Fitting a small helical binder to a TerB family protein

A patch of oily side chains fringed with charges poses an awkward chemical problem. A binder has to cover the hydrophobic part closely enough to exclude water, while placing its own polar groups among the acids, bases and exposed backbone nearby. The target here, a TerB family tellurite resistance protein from a Cyclobacteriaceae bacterium, offered such a surface across its helices and loops.

Target sequence: MEQNTYFDALLYLLRVIVYADGVFDEDEVRAIKDICKQEDVSEEYYGDFVSRTKGFSEKKMYQNGIDMIQECTLDEQLRTFAWLYKIAEVDGKVHVKEVRFLLYSLRHTDIEFAQVEKKAGELPAILV

The starting design was a 70-residue minibinder that met the site with its second and third helices.

Starting sequence: MSLEERLRRSFEEAADEAARRGSEDLYVERAEEIVREFSRGASREERRVIARSLIKGAFYATKQFKRAAQ

Nobody measured binding, and every structure and outcome below was computed. A script chose the changes, always in the binder, and each variant was built from and compared with the best design so far.

The first variant was F59N. In the binder's third helix, F59 lay against the target's L106, I111, E112, F113 and V116. Predicted affinity fell sharply, and the model could no longer place the binder reliably. Asparagine is small and polar, so it probably left this largely hydrophobic hollow unfilled while offering an amide with little to bond to.

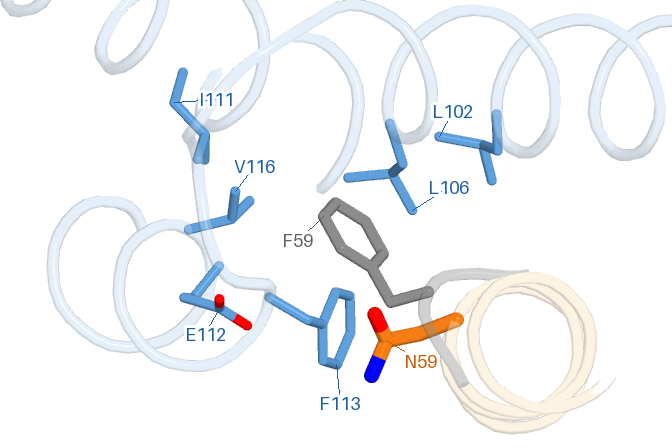
F59N near the target's L106, I111, F113 and V116, with the old side chain in gray, the new one in orange and target residues in blue. In every panel, a dashed line is a polar contact in that particular model; a bond that most other predictions lack is treated as absent in the text.

Next came D25L+L54F+A58R. D25, in the second helix, formed a salt bridge with the target's R100. In the third helix, L54 touched the target's V94 and V99, and A58 touched its L102. This variant was predicted to lose a great deal of affinity, and no dependable complex emerged. The lost ion pair, the bulkier ring or a long charged side chain facing leucine could each have hurt, but their effects could not be separated.

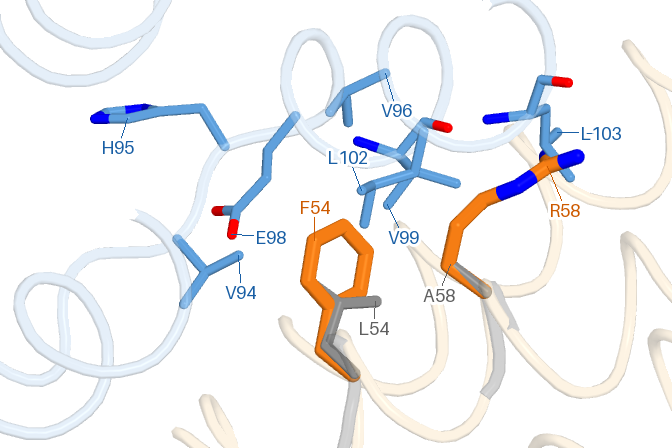
L54F and A58R laid onto the earlier design's pose, near the target's V94, V99 and L102.

R52V replaced a third-helix arginine that leaned on the target's Y85 and paired with its E89. The computed effect on binding was favorable. V52 touched both of those residues without a salt bridge. Elsewhere, the binder's Y27 reached the target's L103 and A31 reached V99, while K63 lost its pairing with the target's E112. A compact nonpolar side chain may have let the helices settle closer, outweighing the ion pairs. This became the best design so far.

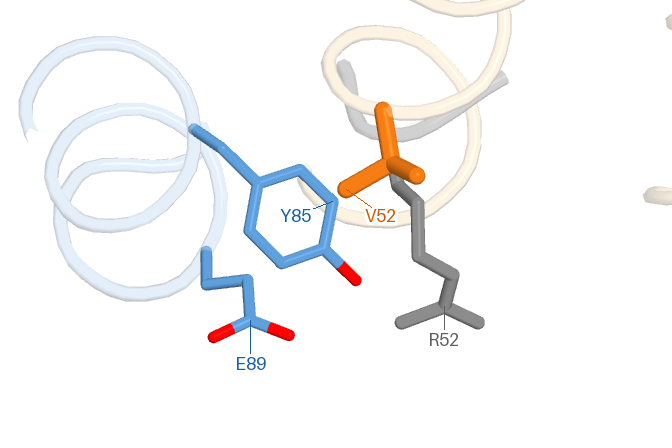
R52V beside the target's Y85 and E89.

I55L rearranged a side chain in the middle of the third helix, where isoleucine now touched the target's L84 and F113. In the prediction, the complex formed more readily. L55 met the target's Y85, L102 and F113, and the binder's R48 picked up contact with V90. Leucine branches farther from the backbone than isoleucine, which suits a helix and may have fitted this space better. The change was carried forward.

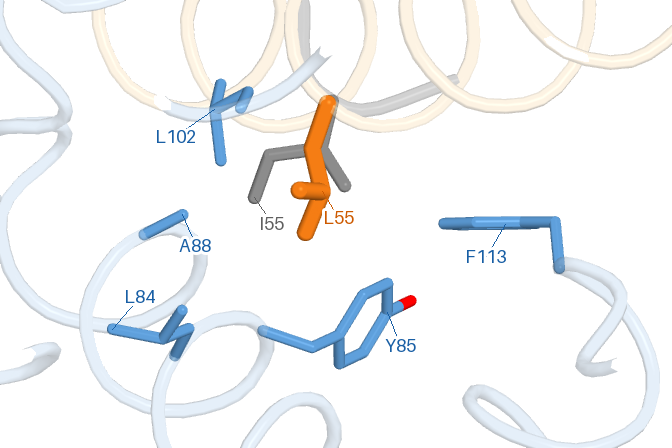
I55L among the target's L84, Y85, L102 and F113.

E24V removed a second-helix glutamate that formed a salt bridge with the target's R107. Modelled affinity was about on par with the best design so far. V24 rested on the target's Y104, and the binder's V35 and I50 reached V94, while contacts with the target's V90 and G92 slipped away. An ion pair at the edge of the site was apparently exchangeable for a little nonpolar contact. The change was not kept at this point.

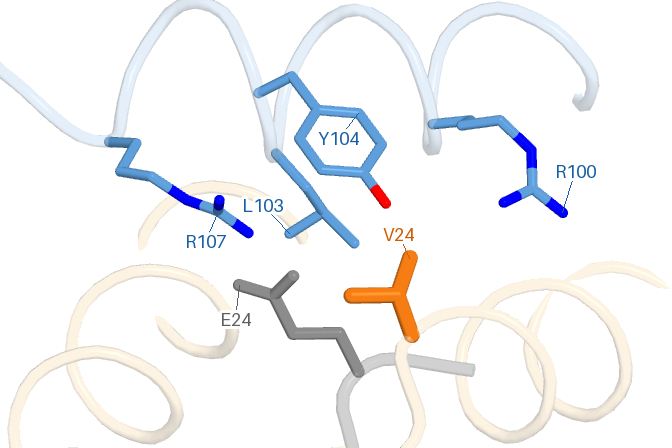
E24V near the target's Y104 and R107.

V28Q+E32L+R48D altered both contacting helices. V28 touched the target's V99 and R100, E32 touched its V96, and R48 lay along its E89 and V90, hydrogen bonding to the V90 backbone. The predicted interaction lost much of its strength, and the binder's placement became uncertain. Aspartate cannot donate that hydrogen bond and would bring negative charge near the target's E89 and D91. That is a plausible cause, although the other two changes may share the blame.

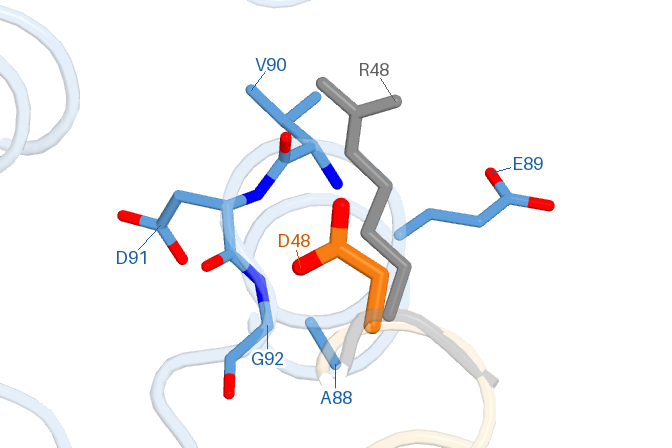
R48D laid onto the earlier design's pose, near the target's E89, V90 and D91.

The following variant was E24V+R48K+K56R. E24 paired with the target's R107, R48 held the E89 and V90 contacts just described, and K56 rested on the target's F113. Predicted affinity rose. V24 only grazed the target, K48 stayed against E89 and V90 without the hydrogen bond, and R56 kept F113 while adding a salt bridge to the target's E117. The binder's R44 also engaged the target's loop, bonding to the D91 backbone and touching G92. E24V had been neutral alone, which points toward the other changes or the combination, but none could be credited individually. All three were carried forward.

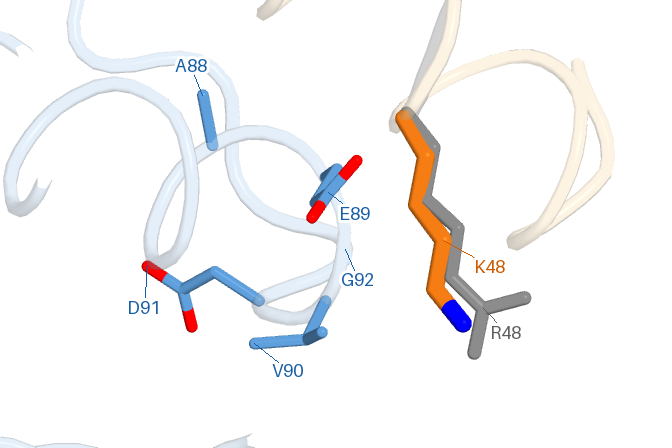
R48K beside the target's E89, V90 and D91.

V52E put an acid where valine touched the target's Y85, A88 and E89. The variant was predicted to lose affinity. E52 kept Y85 but sat close to the target's E117, and the binder's R44 lost its hydrogen bond to the D91 backbone. Repulsion between like charges is a likely contributor. With both arginine and glutamate faring worse than valine, this position seemed to prefer something small and uncharged, and valine stayed.

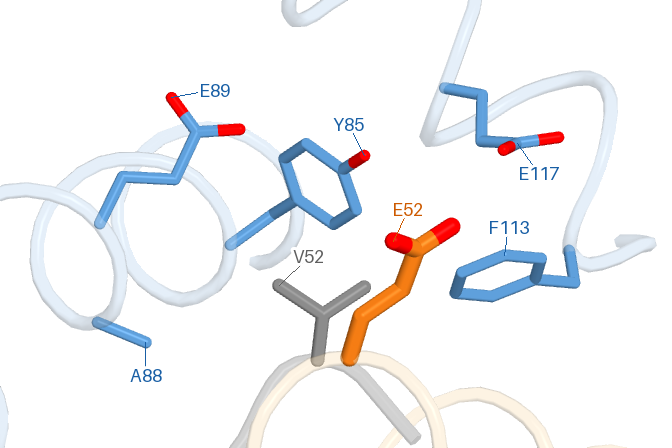
V52E near the target's Y85, E89 and E117.

L54Y+L55I+A58L reshaped the center of the third helix. L54 touched the target's V96 and V99, L55 its Y85, L102 and F113, and A58 its L102. The computed effect on binding was unfavorable. Y54 spread across the target's V94, V96, V99 and L102 and bonded to the H95 backbone, L58 reached L103, and I55 traded L102 for L84. However, the binder's R44 lost its bonds to the target's V90 and D91 backbone, and Y27 lost L103. Extra bulk may have propped the binder away from these contacts, though the variant also undid the helpful I55L. It was set aside.

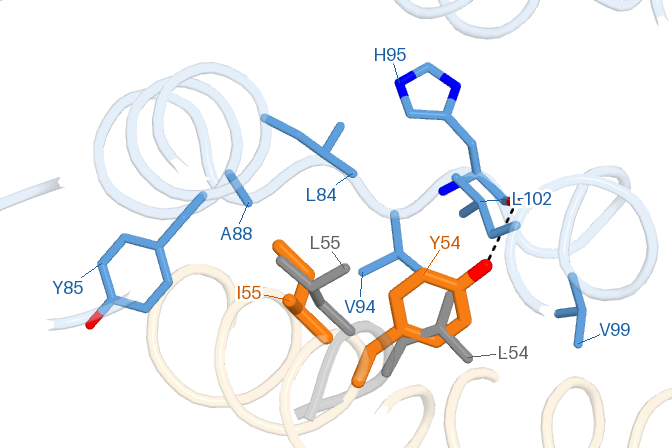
L54Y and L55I among the target's Y85, V94, H95, V99 and L102.

R56Y replaced the arginine that lay on the target's F113 and paired with its E117. In the model, the complex formed about as readily as before. Y56 kept the F113 contact, and the binder's R8 took over the pairing with E117. Position 56 therefore did not seem to need a charge, perhaps because another residue could supply it. Arginine was retained.

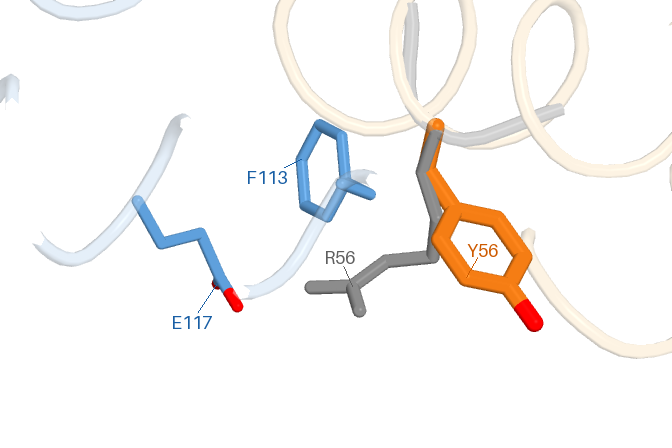
R56Y beside the target's F113 and E117.

L55E introduced a charge where leucine met the target's Y85, L102 and F113. Predicted affinity remained roughly equal to that of the best design so far. E55 touched the target's L84, L102 and F113, and also E98, despite their like charges. The contacts do not explain this tolerance. Glutamate, like leucine, is unbranched next to the backbone, so shape may have mattered more than polarity here. Leucine stayed in place.

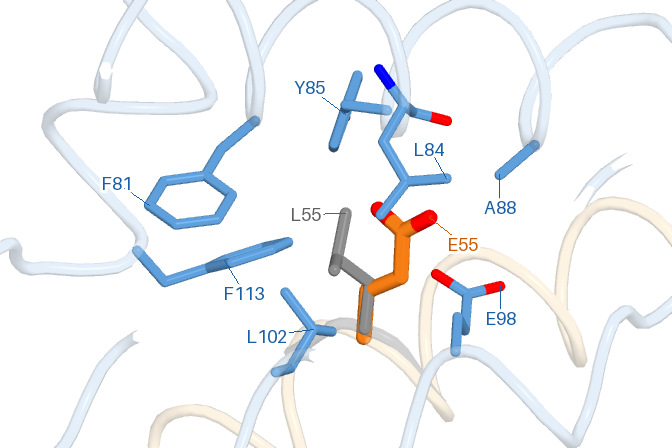
L55E among the target's L84, E98, L102 and F113.

In D25A+R47Y+F59Y, the old D25 paired with the target's R100, and R47 bonded to the backbone of its G92. F59 sat among the target's F81, L106, I111, E112, F113 and V116. The modelled interaction lost strength. A25 hardly reached R100, Y47 touched G92 without the hydrogen bond, and Y59 gained L102 but lost F81 and I111. Either missing polar contact, or a hydroxyl in an oily hollow, could account for the decline. None of these changes was kept.

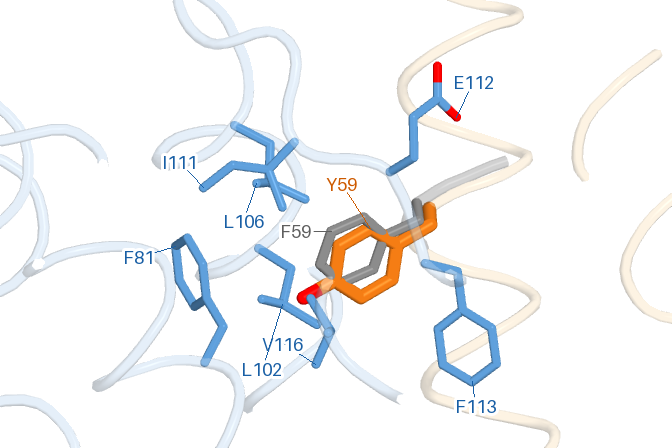
F59Y among the target's F81, L102, L106, I111 and F113.

L54A shortened the side chain that covered the target's V96 and V99. Predicted affinity fell. A54 touched only the target's V94, and the binder's R44 lost its hold on the loop from V90 to G92. Alanine was probably too small to cover the valines. Since aromatic residues here had also appeared only in poorer variants, albeit with other changes, the retained leucine looked like a suitable size.

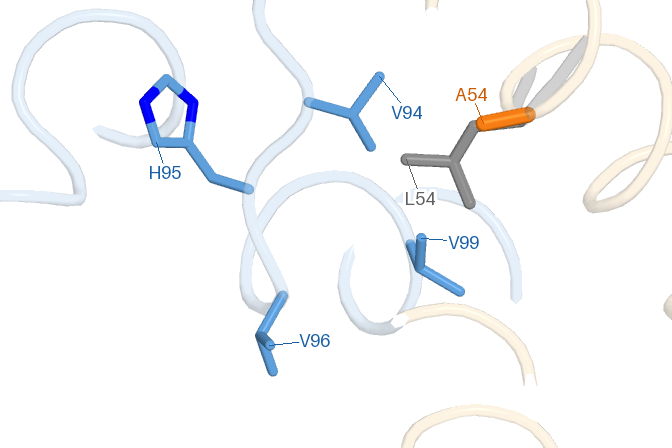
L54A near the target's V94, V96 and V99.

K66R changed a lysine near the end of the third helix that hydrogen bonded to the backbone of the target's R107 and T109. The variant was expected to keep about the same affinity. R66 preserved those bonds and added another to the target's L106 backbone. Either basic side chain could apparently serve these carbonyls, and lysine was kept.

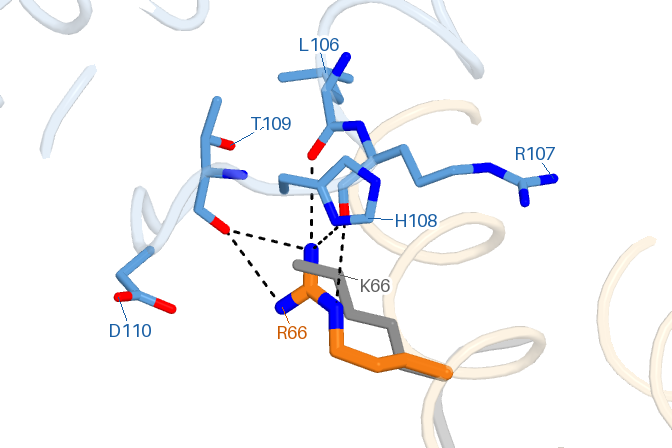
K66R beside the target's L106, R107 and T109.

V24I enlarged a residue that only brushed the target's R100, L103 and Y104. The computed effect on binding was roughly neutral. I24 settled against Y104, while the binder's Y27 lost contact with L103. As with glutamate and valine earlier, the choice at this peripheral position seemed to matter little, and valine remained.

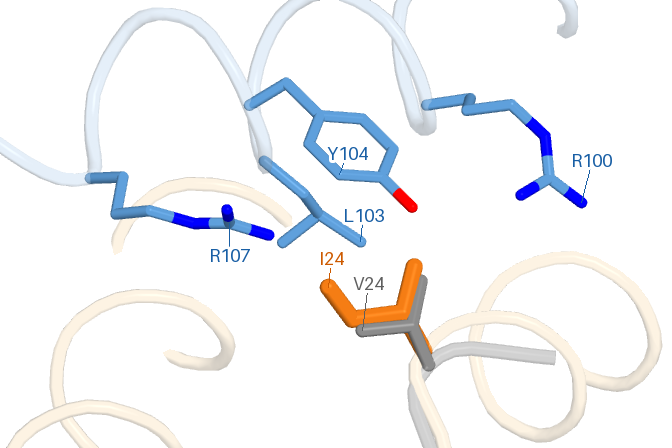
V24I near the target's R100, L103 and Y104.

F59I removed the ring that sat among the target's F81, L106, I111, E112, F113 and V116. The complex was predicted to form about as readily. I59 kept L106, I111, E112 and F113 but did not reach F81 or V116. Elsewhere, the binder's V52 gained contact with F113 as L55 lost it, and K63 bonded to the target's I111 backbone. Set beside F59N, this suggested that the hollow needed hydrophobic bulk but not necessarily an aromatic ring. Phenylalanine stayed.

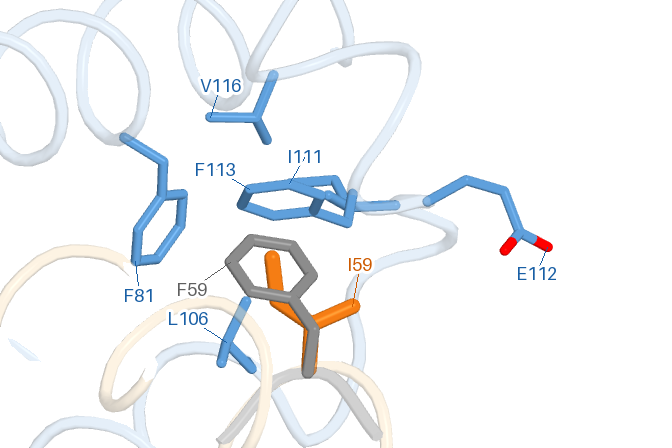
F59I among the target's F81, L106, I111, F113 and V116.

The best design overall carried E24V+R48K+R52V+I55L+K56R. Its predicted binding was far better than that of the starting design, and its interface was modelled with confidence.

Final sequence: MSLEERLRRSFEEAADEAARRGSVDLYVERAEEIVREFSRGASREERKVIAVSLLRGAFYATKQFKRAAQ

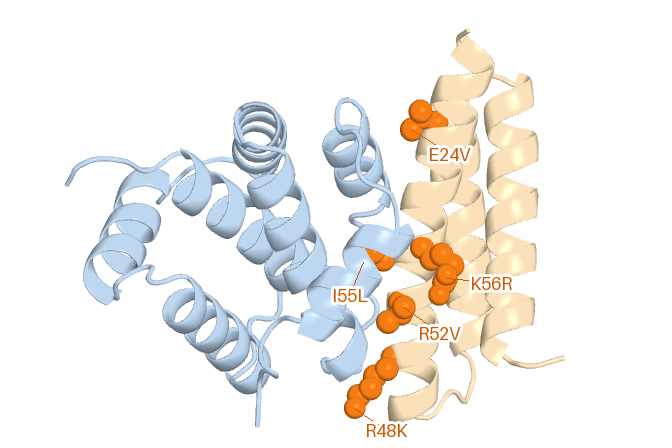
The final complex, with the target in pale blue, the binder in pale orange and the side chains that differ from the start as orange spheres.

For this target, the predictions favor a third helix with well-sized nonpolar side chains along its binding face. That means phenylalanine or isoleucine at binder position 59 for the hollow around the target's L106, I111 and F113, leucine at 54 over its V96 and V99, and valine at 52 against its Y85. Position 55 does better with leucine than isoleucine, though it tolerates glutamate. The binder's second helix adds cover over the target's V94, V96, V99 and L103.

Around that core, the favored design has basic residues at 44, 47 and 48 along the target's E89 to G92, lysine or arginine at 66 for backbone carbonyls, and D25 opposite the target's R100, although of these only position 66 was changed alone. Positions 24 and 56 are forgiving. The predictions argue against a small polar residue at 59, a charge at 52 and alanine at 54. Less certainly, because the changes came in groups, they also discourage an acid at 48, the loss of D25 and extra bulk at 54 and 58.